# Side-chain chemistry at a minibinder interface with Paenibacillus cytochrome c

A surface made of short side chains, exposed backbone and flexible charged groups is difficult to bind, because its polar atoms are already well served by water. The site considered here, on cytochrome c from Paenibacillus, poses this problem with a helical stretch, a glycine-rich loop and several basic residues. All structures and effects below are predictions of a structural model, plausible but untested by experiment.

Target sequence: MNAESIVKANCISCHGDTLDGRGAANKNLQKVGAKLSKDQIANQINNGGNGMPGFKGKLKPEEVTAVADWLAAKK

Starting minibinder sequence: SNYHYYLLYMIKYPLRELERRRGKMTKKMRRLIREIKEYAEKLSEKKMEQFLDIVSDTADYIIDKSPKYAENQLENLLMAAKNLL

Co-folded model of the target and the binder:
């Protein structure tokens, strides 16, 4: 399953169609790879926090890895 | 007035509006919305503040989306409520 499809299914309702955060700078993912490592992004996806759901148990580890890789490339 | 009841109203209102405005409400969507409200009632005021923003964003976003997509977003919203508890 490709990362973009997973992001559209699970992330854009809160992070926006363009990942701009829907007006909240702390939800903007457009340059998240410049701020966080792939492993930090994967940890955030798995565990959630500050109102973000944790996706451990819903997304498979390989799906989390794919999304984290895809997001980490955004600088 | 009581800030707790204000926050709970602010969380429930977008969910009520979602039910009123969507043309395609499945039984699963109604169940998920009920469960989200039940978990929200258990949250502290600080957790309600965190939850309010994502409830409003999600409810607004899915008004015109397919039933399957809307159900998935409501499942994610329920997961968020449980994680805040």
């Amino acid at each position: 399953m490709n990362a973009e499809s997973i992001v559209k299914a699970n992330c854009i309702s809160c992070h926006g169609d363009t990942l701009d955060g829907r007006g909240a700078a702390n939800k903007n993912l457009q340059k998240v790879g410049a701020k966080l490592s792939k492993d930090q992004i994967a940890n955030q996806i798995n565990n959630g926090g500050n109102g973000m759901p944790g996706f451990k148990g819903k997304l498979k580890p390989e799906e989390v890895t794919a999304v984290a890789d895809w997001l980490a490339a955004k600088k | 007035s009581n800030y707790h009841y204000y926050l709970l109203y602010m969380i429930k209102y977008p969910l009520r509006e979602l039910e009123r405005r969507r043309g395609k409400m499945t039984k699963k969507m109604r169940r998920l919305i009920r469960e989200i409200k039940e978990y929200a009632e258990k949250l502290s005021e600080k957790k309600m503040e965190q939850f309010l923003d994502i409830v409003s964003d999600t409810a607004d976003y899915i008004i015109d989306k397919s039933p399957k997509y809307a159900e998935n977003q409501l499942e994610n919203l329920l997961m968020a409520a449980k994680n805040l508890l």

The 85-residue binder meets the target through helix 3, helix 4 and the loop between them. Each mutant is made from the best design so far and compared with it.

## The binder loop and its flanking helices

Histidine in place of Tyr61 and tyrosine in place of Gln73 likely make a far poorer binder than the starting design. Binder Tyr61 originally lies against target Ile12, Ser13, Asp17 and Arg22 and hydrogen-bonds to Asp17, while binder Gln73 bonds to target Ser13 and the Ala9 backbone. The mutant cannot be placed reliably. A smaller ring at one position or a bulkier group at the other could be responsible.

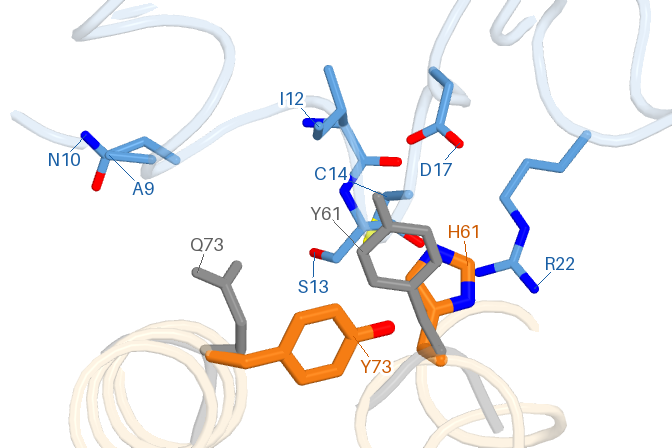
Histidine in place of Tyr61 and tyrosine in place of Gln73 are overlaid on the earlier pose near target Ala9, Ser13 and Asp17, with old side chains gray, new ones orange and target residues blue. Throughout, dashed lines are the polar contacts of just the one model drawn; the text counts only contacts that most of the models share.

With aspartate in place of Asn72, the predicted affinity moves downward. The original helix 4 amide hydrogen-bonds to target Asn10, Lys58 and the Ala9 backbone. The mutant's arrangement is uncertain, but aspartate cannot donate a hydrogen bond, which may outweigh any attraction to the lysine.

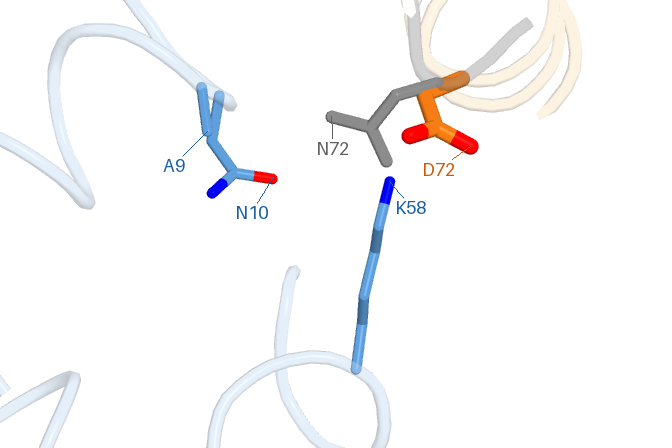
Aspartate in place of Asn72 is shown with target Ala9, Asn10 and Lys58.

The model suggests that lysine in place of Met79 and threonine in place of Ala80 greatly loosen binding. On helix 4, Met79 covers target Pro53, Phe55 and Lys58, and binder Ala80 rests on the same proline. No dependable complex emerges, although a charge and a branched side chain plausibly suit this largely nonpolar patch poorly.

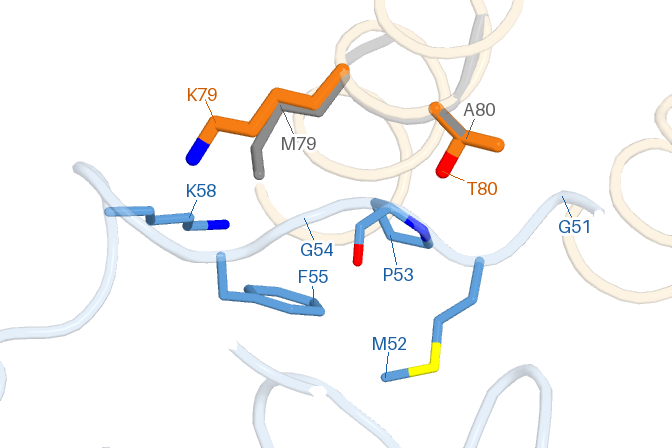
Lysine in place of Met79 and threonine in place of Ala80 are overlaid on the earlier pose near target Pro53, Phe55 and Lys58.

If arginine is engineered in place of both Asp57 and Thr58, the target is expected to find the binder a much looser partner. In helix 3, Asp57 forms a salt bridge with target Lys27 and a backbone hydrogen bond with target Arg22, while Thr58 only grazes the site. The new contacts are unresolved, but repulsion from these basic residues is a reasonable inference.

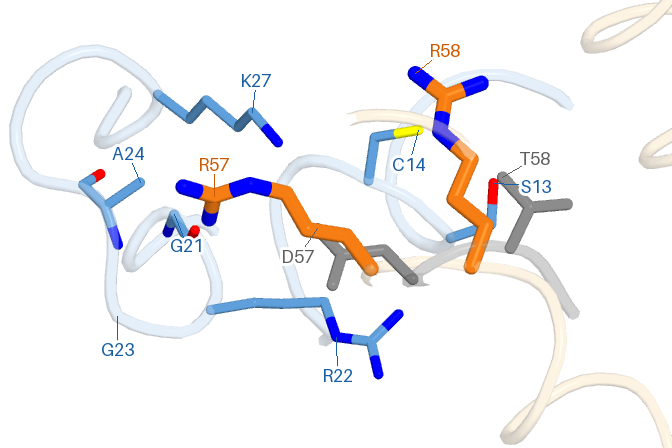
Arginines in place of Asp57 and Thr58 are overlaid on the earlier pose near target Ser13, Arg22 and Lys27.

## The helices of the binder

Methionine in place of Leu18, together with serine in place of Asn83, is predicted to be favorable for binding. Position 18, in helix 1, has no lasting contact with the target in either form. Binder Asn83, near the end of helix 4, brushes the target's glycine-rich loop, and the serine makes no persistent contact at this stage. The contacts do not explain the gain. Both substitutions are carried forward.

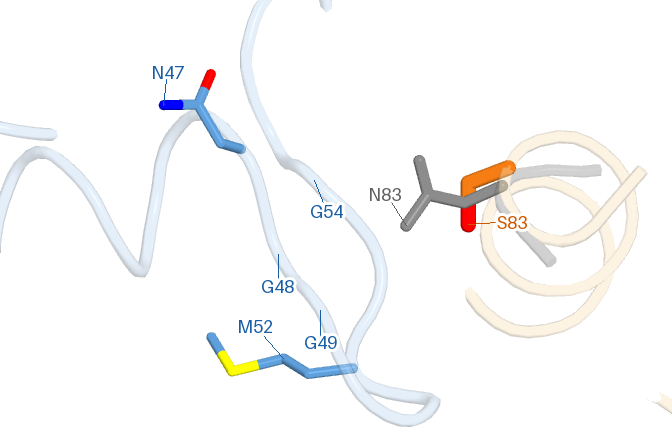
Serine in place of Asn83 is shown with target Asn47, Gly48, Gly49, Met52 and Gly54.

Serine in place of Ala80 likely gives a better binder than the best design so far. The serine keeps alanine's packing against target Pro53 and adds a hydrogen bond to the backbone of target Gly51. A hydroxyl on so short a side chain appears able to satisfy the exposed peptide group without pushing the helix away. Ser80 is retained.

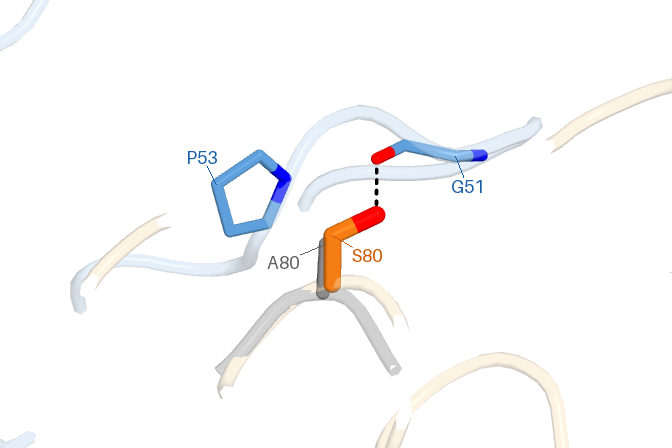
Serine in place of Ala80 is shown with target Gly51 and Pro53.

With proline in place of Gln73 and aspartate in place of Glu75, the computed affinity falls. Proline gives up the glutamine's hydrogen bonds to target Ala9 and Ser13, and may also strain helix 4. Binder Asp75 gains a salt bridge to target Lys58, and others form with target Arg22 and Asp17, but binder Tyr61 loses its hold on Asp17. The new ion pairs apparently do not repay these losses.

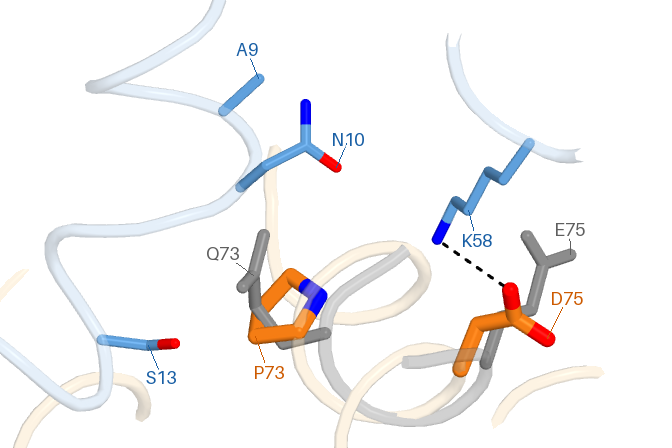
Proline in place of Gln73 and aspartate in place of Glu75 are shown with target Ala9, Ser13 and Lys58.

The modeled complex suggests that alanine in place of Pro14 and glutamine in place of Thr58 greatly tighten binding. The longer glutamine reaches from helix 3 to hydrogen-bond with target Ser13, which threonine only skims. Position 14 stays out of contact, though alanine may make helix 1 more regular, and the two effects cannot be separated. Elsewhere, binder Gln50 bonds to target Asn50, binder Glu75 pairs with target Lys58, and binder Ser83 settles on target Gly49. The salt bridge to target Lys27 and some packing by binder Tyr61 are lost. Both substitutions are kept.

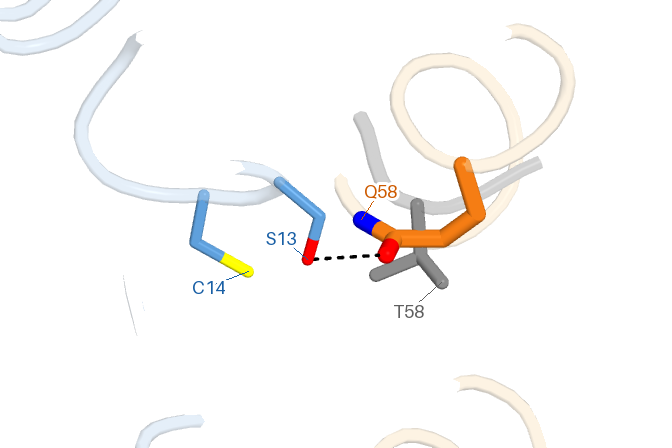
Glutamine in place of Thr58 is shown with target Ser13 and Cys14.

If tyrosine is introduced in place of Ser83, the target is predicted to find the binder a far looser partner. By now the serine touches target Gly49 and hydrogen-bonds to the backbone of Gly51 and Met52. Tyrosine keeps the Gly51 bond and spreads over target Gly51, Met52 and Pro53, but binder Gln50, Ile54 and Asp57 each lose a contact. The ring probably shifts the binder at the expense of helix 3.

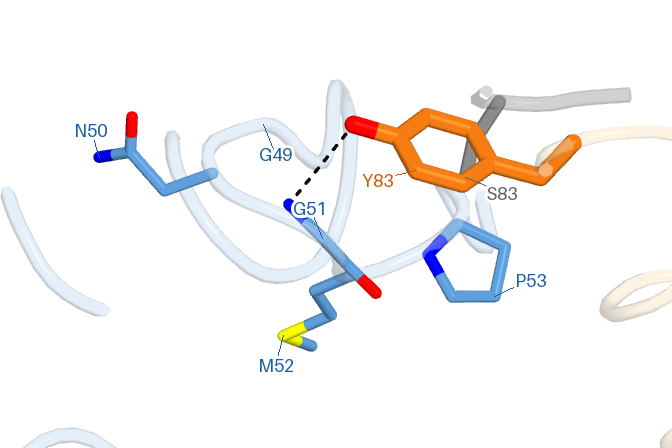
Tyrosine in place of Ser83 is shown with target Gly49, Gly51, Met52 and Pro53.

Alanine in place of Ser80 and asparagine in place of Ser83, both starting residues, are together computed to be unfavorable for binding. Alanine still meets target Pro53 but loses the bond to Gly51. Asparagine preserves the contacts of Ser83 and also bonds to the target Asn50 backbone. Given the earlier single substitution at position 80, the missing hydroxyl there is a plausible cause.

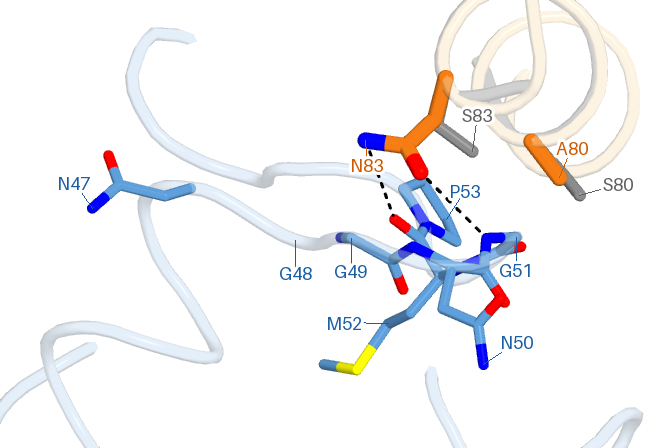
Alanine in place of Ser80 and asparagine in place of Ser83 are shown with the target loop from Asn47 to Pro53.

## The loop tyrosine and the interface amides

Arginine in place of Tyr61 and valine in place of Glu75 likely yield a much poorer binder. The pair removes the ring that covers target Ile12 and Ser13, along with the carboxylate that pairs with target Lys58. Arginine could in principle reach target Asp17, but the model finds no trustworthy arrangement, and neither substitution can be singled out.

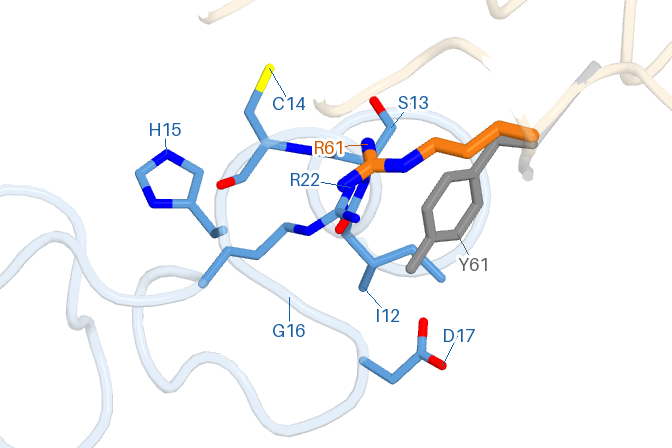
Arginine in place of Tyr61 is overlaid on the earlier pose near target Ile12, Ser13, Asp17 and Arg22.

With tryptophan in place of Tyr61, the predicted affinity declines. The indole still lies on target Ile12 and Ser13, but the hydrogen bond to Asp17 disappears. Binder Asp57 also releases target Arg22, although binder Gln58 engages target Ser13 more fully. Aromatic packing thus seems to be only part of tyrosine's contribution, with its hydroxyl and size also mattering.

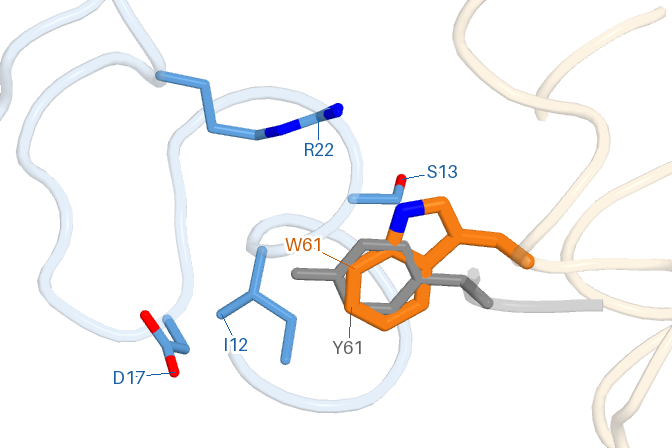
Tryptophan in place of Tyr61 is shown with target Ile12, Ser13, Asp17 and Arg22.

The model indicates that serine in place of Asn76 sharply loosens binding. From the middle of helix 4, the asparagine links target Asn10 and Lys58 through hydrogen bonds while resting on Phe55. The mutant's position on the target is uncertain, but serine is probably too short to span these partners.

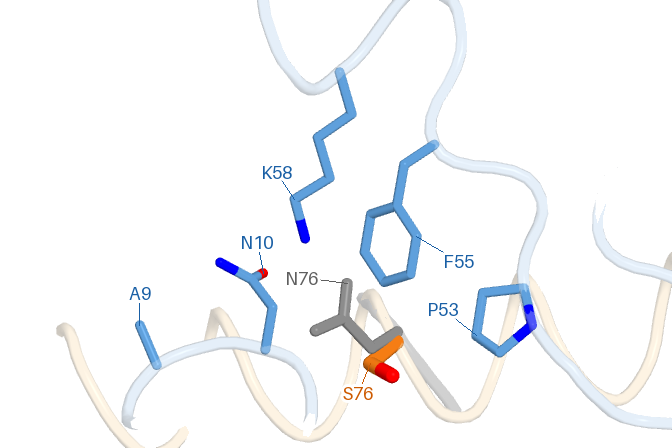
Serine in place of Asn76 is overlaid on the earlier pose near target Asn10, Phe55 and Lys58.

If threonine is built in place of binder Gln50, the target is expected to find an essentially unchanged partner. The helix 3 glutamine hydrogen-bonds to target Asn50, which threonine scarcely reaches, and binder Ser83 also slips off target Gly49. That amide pairing may be worth little more than hydration. The design keeps Gln50.

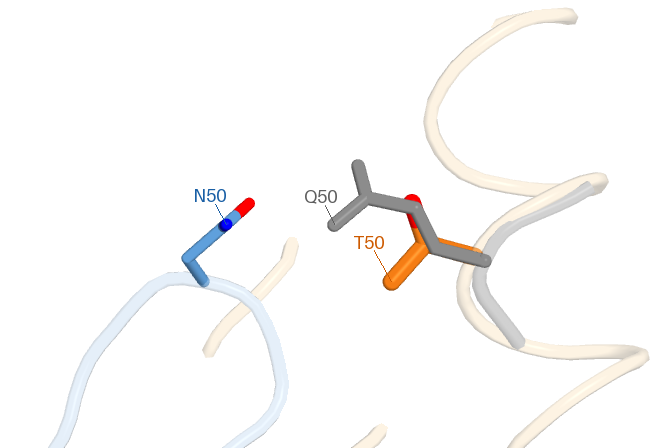
Threonine in place of binder Gln50 is shown with target Asn50.

Leucine in place of Ile54, combined with lysine in place of Tyr61, is predicted to be strongly unfavorable for binding. Ile54, in helix 3, normally sits against target Gly51, and the mutant has no well-defined complex. Flexible lysine presumably replaces the ring poorly at target Ile12 and Ser13, but the altered branching at position 54 may contribute too.

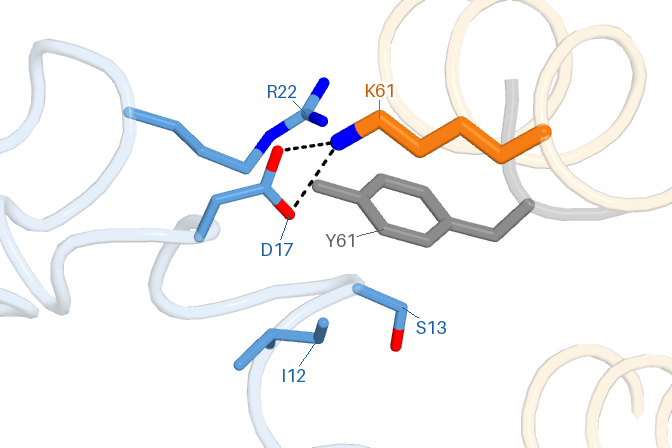
Lysine in place of Tyr61 is shown with target Ile12, Ser13, Asp17 and Arg22.

## The surfaces around target Gly51 and Ser13

Methionine in place of Ser80 and asparagine in place of Ser83 likely produce a far poorer binder. Methionine contacts target Met52 and Pro53, but asparagine hardly meets the loop, and the serines' bonds to its backbone vanish. Binder Gln50, Asp57 and Tyr61 lose contacts as well. Since asparagine fits alongside Ala80 in an earlier mutant, crowding by methionine is a possible explanation.

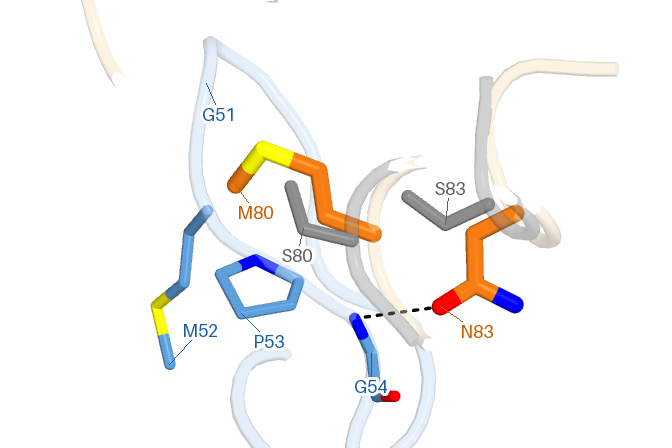
Methionine in place of Ser80 and asparagine in place of Ser83 are shown near target Gly51, Met52 and Pro53, with the old binder overlaid on the new pose.

With leucine in place of Ile54 and isoleucine in place of Gln58, the modeled affinity drops steeply. Leucine only grazes target Gly51, while isoleucine trades the hydrogen bond to target Ser13 for packing on Ser13 and Cys14. Binder Gln50 and Ser83 also lose contacts with the glycine-rich loop. Nonpolar surface alone seems insufficient here, although each substitution's share is unknown.

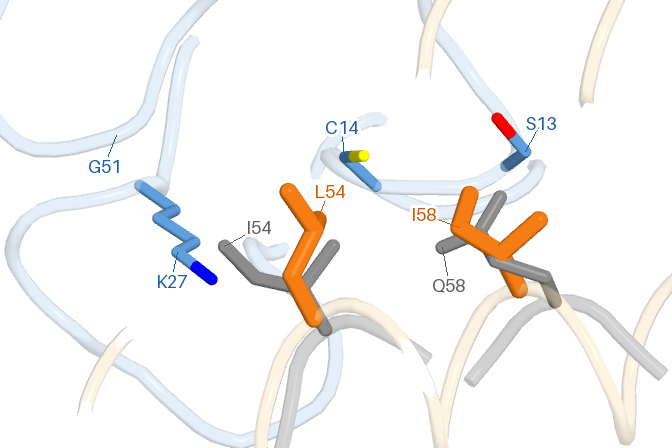
Leucine in place of Ile54 and isoleucine in place of Gln58 are shown with target Ser13, Cys14, Lys27 and Gly51.

The modeled complex suggests that threonine in place of Gln58 and alanine in place of Ser80 loosen binding. These reversions remove hydrogen bonds to target Ser13 and Gly51, and binder Ser83 and Leu84 lose part of their grip on the target loop. A regained salt bridge between binder Asp60 and target Arg22 apparently does not compensate.

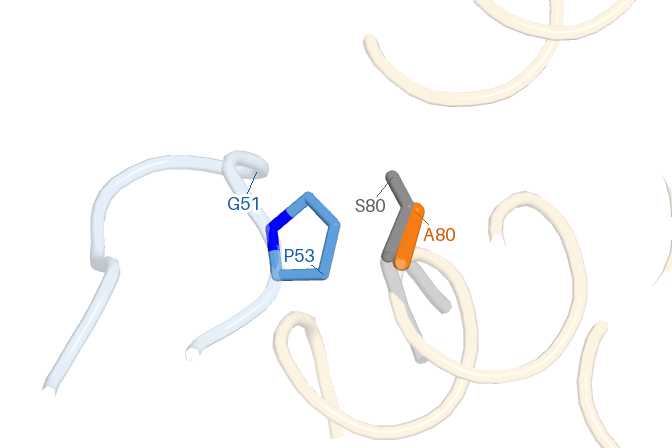
Alanine in place of Ser80 is shown with target Gly51 and Pro53.

## The interface as a whole

The best design overall carries alanine in place of Pro14, methionine in place of Leu18, glutamine in place of Thr58, and serine in place of both Ala80 and Asn83. Its interface is modeled with confidence, and it is predicted to bind far better than the starting design.

Final sequence: SNYHYYLLYMIKYALREMERRRGKMTKKMRRLIREIKEYAEKLSEKKMEQFLDIVSDQADYIIDKSPKYAENQLENLLMSAKSLL

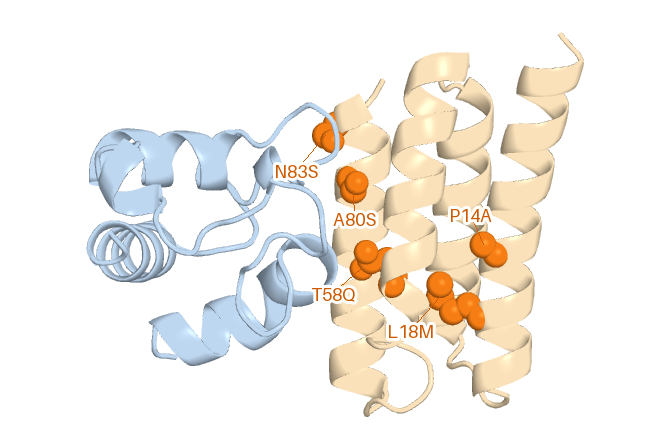
The final complex is shown with the target pale blue, the binder pale orange and side chains that differ from the start as orange spheres.

The predictions favor a binder whose neutral polar side chains are matched in length to their partners. Along helix 4, the amides of Asn72 and Asn76 engage target Asn10 and Lys58, and binder Gln73 reaches the target Ala9 backbone. Binder Met79 supplies nonpolar cover for target Pro53 and Phe55, while small hydroxyl residues at binder positions 80 and 83 meet the backbone of the glycine-rich loop.

In the binder loop, tyrosine is preferred at position 61, where it both covers target Ile12 and Ser13 and bonds to Asp17. On helix 3, the favored design sets Ile54 against target Gly51 and extends Gln58 to target Ser13, whereas position 50 tolerates threonine. The preferences at binder positions 54, 58, 73 and 79 rest only on paired substitutions.

The predictions disfavor bulky groups facing the glycine-rich loop, an acid at position 72, a shortened side chain at position 76 and loss of the loop tyrosine. Paired substitutions also argue against added positive charge near the target's basic residues and against proline at position 73. Extra packing or a new salt bridge is not expected to help when it comes at the cost of the central hydrogen bonds.